# Redesigning a nanobody against a thiolation domain protein

The target is an amino acid thiolation domain containing protein from Pseudonocardiaceae.

Target sequence: MDSALADLGREYEVVVGRPLDRPHLDIFDLGLDSMAVLALIGRLRDLGYPVRMDDFVNAESLHEVARAMAGTRA

Starting nanobody, numbered sequentially rather than by an antibody scheme: QVQLVESGGGLVQPGGSLRLSCVASGFTFSDYNMNWFRQAPGKEREFVAGVLRGDSSTYYADSVKGRFTVSRDDAKNTVYLQMNSLKPEDTGVYYCKRSGTLLLPSLWGQGTQVTVSS

All structures and binding effects here are inferred by computation, not observed in experiments.

## Phenylalanine in place of Tyr59, arginine in place of Thr101

The binder's Tyr59, in CDR2, rests against target His24. Its Thr101, in CDR3, hydrogen-bonds to the target's Val57 backbone and touches Asn58, Ala59 and Glu60. The double variant is predicted to bind far better and becomes the current lead.

Phe59 keeps the His24 contact, while Arg101 trades the backbone bond for a salt bridge to Glu60. That charge pairing may help, though this design cannot separate the two substitutions.

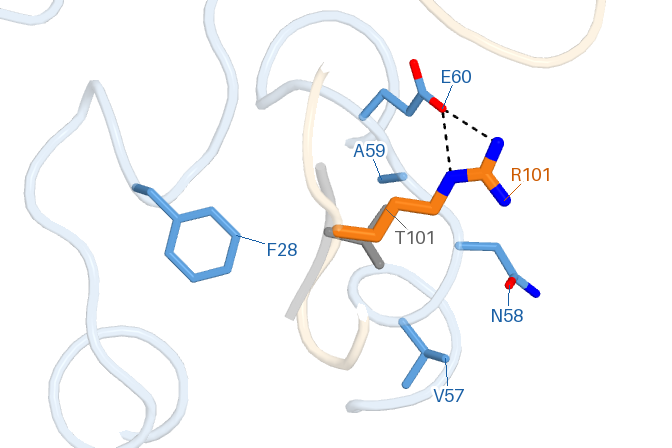
Arginine (orange) in place of Thr101 (gray), with target residues including Val57, Asn58 and Glu60 in blue. Here and below, any dashes link polar atoms that lie close in one sampled model; only those that persist from model to model count as bonds in the text.

## Glycine in place of Ser99

Ser99 in CDR3 lies against target Glu60. After this substitution, the binder is expected to bind more loosely, so serine stays. Gly99 only grazes target Asp26 and Glu60, and losing the side chain may leave the loop less well supported.

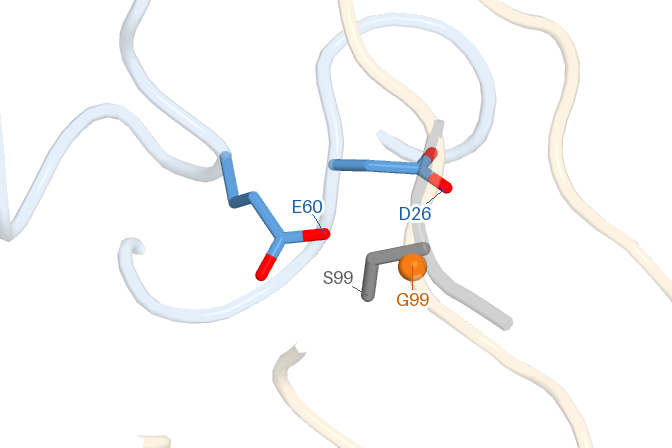
Glycine in place of Ser99, with target Asp26 and Glu60.

## Glutamate in place of Asp31, lysine in place of Tyr32, glycine in place of Ser106

In CDR1, Asp31 brushes target Glu60 and Tyr32 leans on it, while Ser106 in CDR3 hydrogen-bonds to target Asp26. Should all three substitutions be adopted, the target is predicted to be held more tightly. They carry forward.

Glu31 and Lys32 hardly reach Glu60, and Gly106 has no lasting contact. The benefit may be indirect, since binder Arg101 and Leu102 pick up target Ala59 and Val37, respectively.

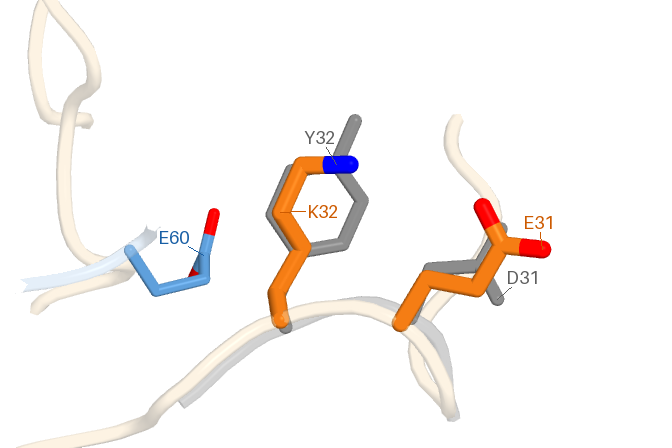
Lysine in place of Tyr32 and glutamate in place of Asp31, with target Glu60.

## Leucine in place of Gly100

Gly100 in CDR3 makes a backbone hydrogen bond to target Asp26. The leucine substitution badly hurts predicted binding. That bond disappears, and Leu100 merely skims target Ala59 and Glu60. A bulky side chain probably keeps the backbone from approaching Asp26.

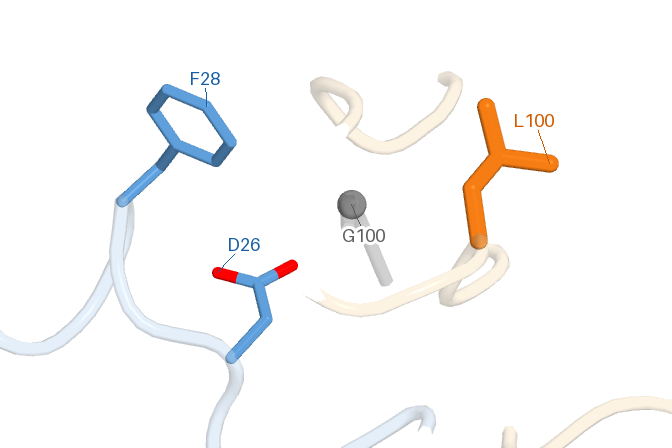
Leucine in place of Gly100, with target Asp26 and Phe28.

## Threonine in place of Ser99

In the current lead, Ser99 lightly touches target Asp26 and Glu60. The threonine variant is predicted to bind far worse. Thr99 gains a hydrogen bond to Glu60, but binder Leu52 and Leu102 lose target His24 and Val37, respectively. The extra methyl group may nudge the loop out of position.

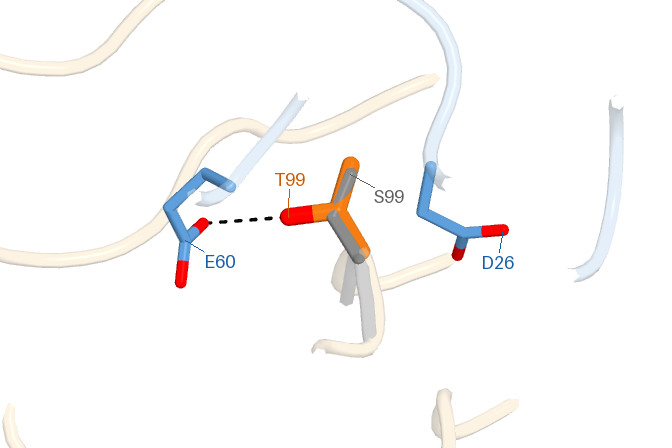
Threonine in place of Ser99, with target Asp26 and Glu60.

## Lysine in place of Asn33, serine in place of Arg53

Asn33 in CDR1 makes a backbone hydrogen bond to target Glu60. Arg53 in CDR2 also touches Glu60 and forms a salt bridge with target Glu64. After both substitutions, the binder is expected to bind far more loosely. No reliable bound structure emerges, so contacts cannot explain why, though serine could not keep that salt bridge.

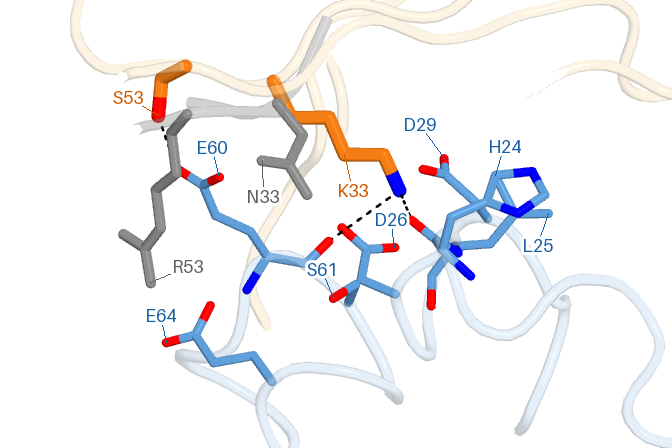
Lysine in place of Asn33 and serine in place of Arg53, with target residues including Glu60 and Glu64.

## Aspartate in place of Asn33, proline in place of Leu103

Binder Asn33 sits against target Glu60, and Leu103 in CDR3 against target Val57. With this pair adopted, the target would be held far more weakly, the prediction says.

Asp33 keeps the backbone bond but brings negative charge close to target Glu60 and Glu64. Pro103 leaves Val57 and only brushes target Phe28. Repulsion, lost hydrophobic contact or both could be responsible.

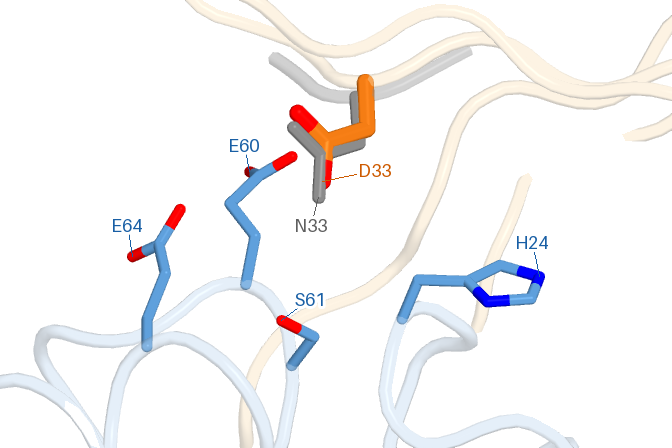
Aspartate in place of Asn33, with target His24, Glu60, Ser61 and Glu64.

## Serine in place of Arg53, leucine in place of Phe59, lysine in place of Gly100

Binder Arg53 pairs with target Glu64, Phe59 touches target His24, and Gly100 bonds to target Asp26. The combination severely hurts predicted binding. The binder cannot be placed with confidence, so the cause is uncertain, although replacing Gly100 alone with leucine is already costly.

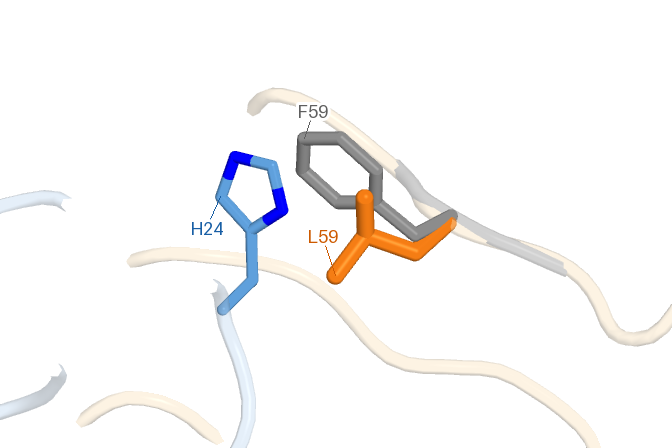
Leucine in place of Phe59, with target His24 and the variant laid onto the earlier design's pose.

## Threonine in place of Arg101

Binder Arg101 touches target Ala59 and forms a salt bridge with Glu60. The variant restoring the original threonine is predicted to bind worse. Thr101 regains its bond to the target's Val57 backbone, and binder Lys32 and Arg53 now pair with Glu60. These apparently cannot make up for arginine's charge and reach, so Arg101 stays.

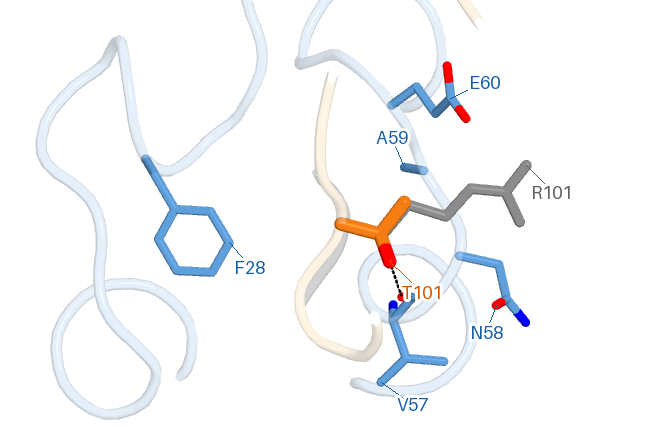
Threonine in place of Arg101, with target residues including Val57, Asn58 and Glu60.

## Lysine in place of Arg53

Binder Arg53 lies along target Glu60 and pairs with Glu64. After the swap, the binder is expected to bind more loosely. Lys53 forms salt bridges with both glutamates, but the packing against Glu60 from binder positions 33 and 53 is lost. Charge alone seems insufficient, and arginine's broad, flat tip may fit better.

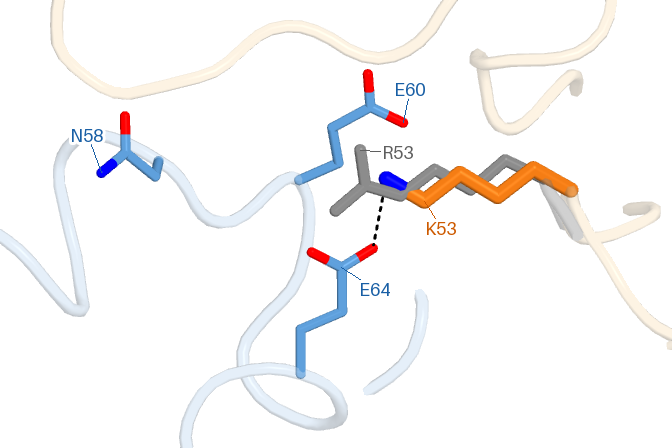
Lysine in place of Arg53, with target Asn58, Glu60 and Glu64.

## Threonine in place of Leu52

Leu52 in CDR2 rests on target His24. Should threonine be adopted, the target is predicted to be held more tightly, and this design becomes the current lead. Thr52 has no persistent target contact and nothing new forms elsewhere, so the contacts leave the gain unexplained.

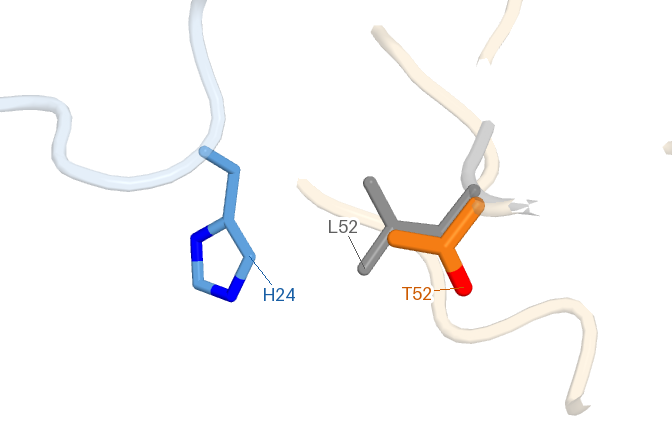
Threonine in place of Leu52, with target His24.

## Histidine in place of Lys32

Binder Lys32 scarcely meets target Glu60. The histidine substitution helps predicted binding and joins the current lead.

His32 sits against Glu60 and hydrogen-bonds to it. Binder Asn33 adds a hydrogen bond to target Glu64, and Arg101 reaches target Asn58. The compact polar ring probably helps CDR1 settle onto the acidic patch.

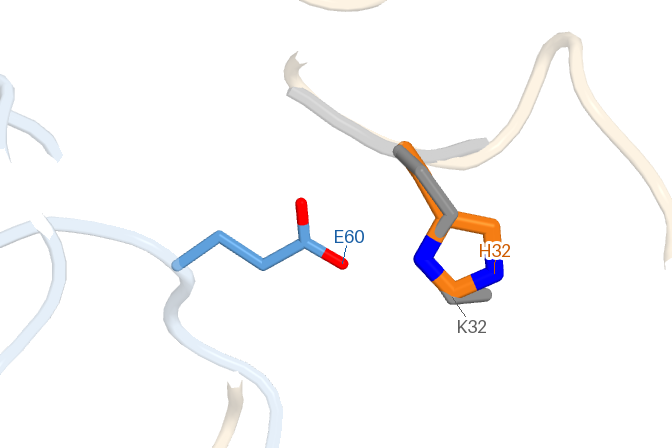
Histidine in place of Lys32, with target Glu60.

## Arginine in place of His32

Binder His32 offers target Glu60 both close contact and a hydrogen bond. The arginine variant is predicted to bind about equally well, so histidine stays. Arg32 keeps the close contact and makes a salt bridge instead, apparently an even trade.

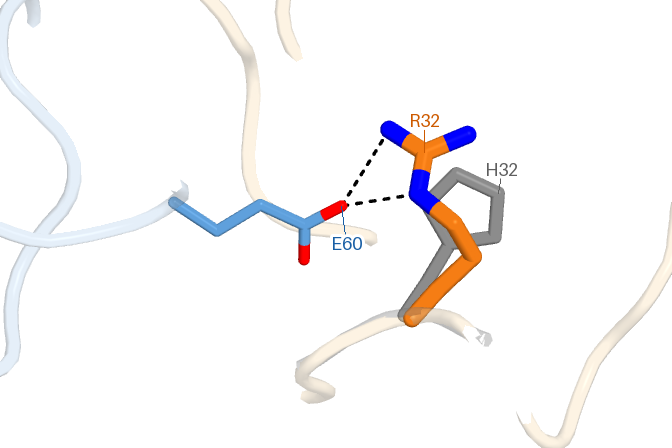
Arginine in place of His32, with target Glu60.

## Glycine in place of Arg53

Binder Arg53 now pairs with target Glu60 and Glu64 and hydrogen-bonds to the target's Asn58 backbone. After the substitution, the binder is expected to bind more loosely. Gly53 keeps none of these contacts, which likely explains the loss.

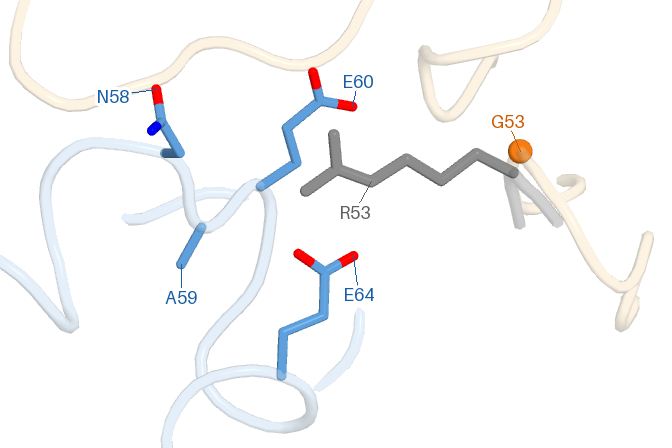
Glycine in place of Arg53, with target Asn58, Ala59, Glu60 and Glu64.

## Glycine in place of Asn33, lysine in place of both Gly100 and Arg101

Binder Asn33 bonds to target Glu60 and Glu64, Gly100 to target Asp26, and Arg101 to Glu60. With all three substitutions adopted, the predicted hold on the target is far weaker. There is no trustworthy bound arrangement to inspect, so no single substitution can be blamed.

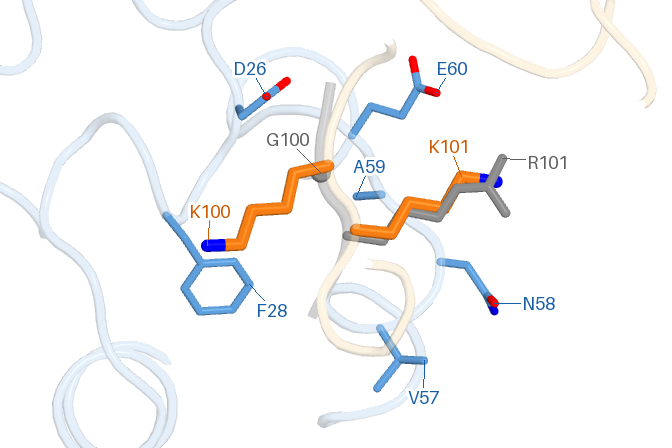
Lysine in place of both Arg101 and Gly100, with target residues including Asp26, Asn58 and Glu60.

## Tyrosine in place of Lys97

Lys97 in CDR3 forms salt bridges with target Asp26 and Asp29. The tyrosine substitution greatly hurts predicted binding. Tyr97 touches and hydrogen-bonds to Asp26, but the binder shifts on the target. A neutral ring probably cannot replace a positive charge shared between two aspartates.

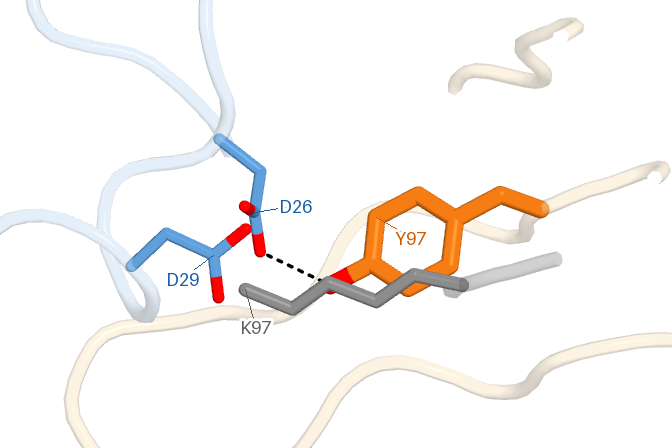
Tyrosine in place of Lys97, with target Asp26 and Asp29.

## The final design

The best design carries Glu31, His32, Thr52, Phe59, Arg101 and Gly106. It is predicted to bind far better than the starting nanobody, with a confidently modelled interface.

Final sequence: QVQLVESGGGLVQPGGSLRLSCVASGFTFSEHNMNWFRQAPGKEREFVAGVTRGDSSTFYADSVKGRFTVSRDDAKNTVYLQMNSLKPEDTGVYYCKRSGRLLLPGLWGQGTQVTVSS

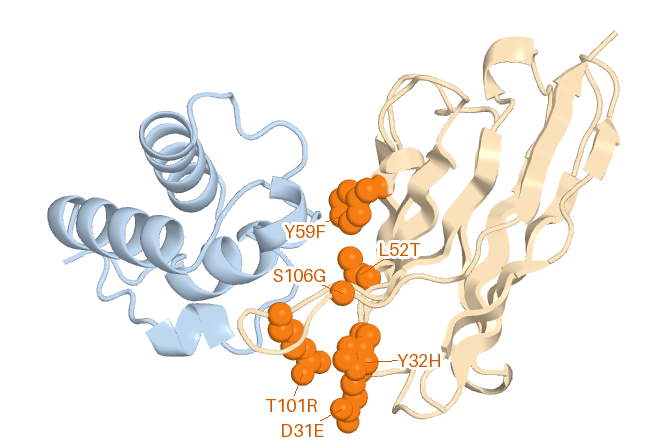
The final complex, with the target pale blue, the binder pale orange and side chains that differ from the start as orange spheres.

## What this target wants

The predictions favor positive charges and hydrogen-bond donors fitted to two acidic patches. Target Glu60 and Glu64 are served by arginine at binder positions 53 and 101, histidine or arginine at 32, and Asn33, though that residue is never varied alone. Target Asp26 and Asp29 are met by binder Lys97, with Gly100 adding a backbone bond to Asp26.

Around these patches, binder Phe47 covers target Arg22 and Leu25, Phe59 covers target His24, and Leu102 meets the target's hydrophobic Ile27, Met53 and Val57. Threonine is favored over leucine at binder position 52, for unclear reasons.

On the binder, the predictions argue against bulk at 100, glycine or threonine at 99, tyrosine at 97, replacing Arg53 even with lysine, and possibly negative charge at 33. Against this target, charge seems to help most when the side chain's shape also fits.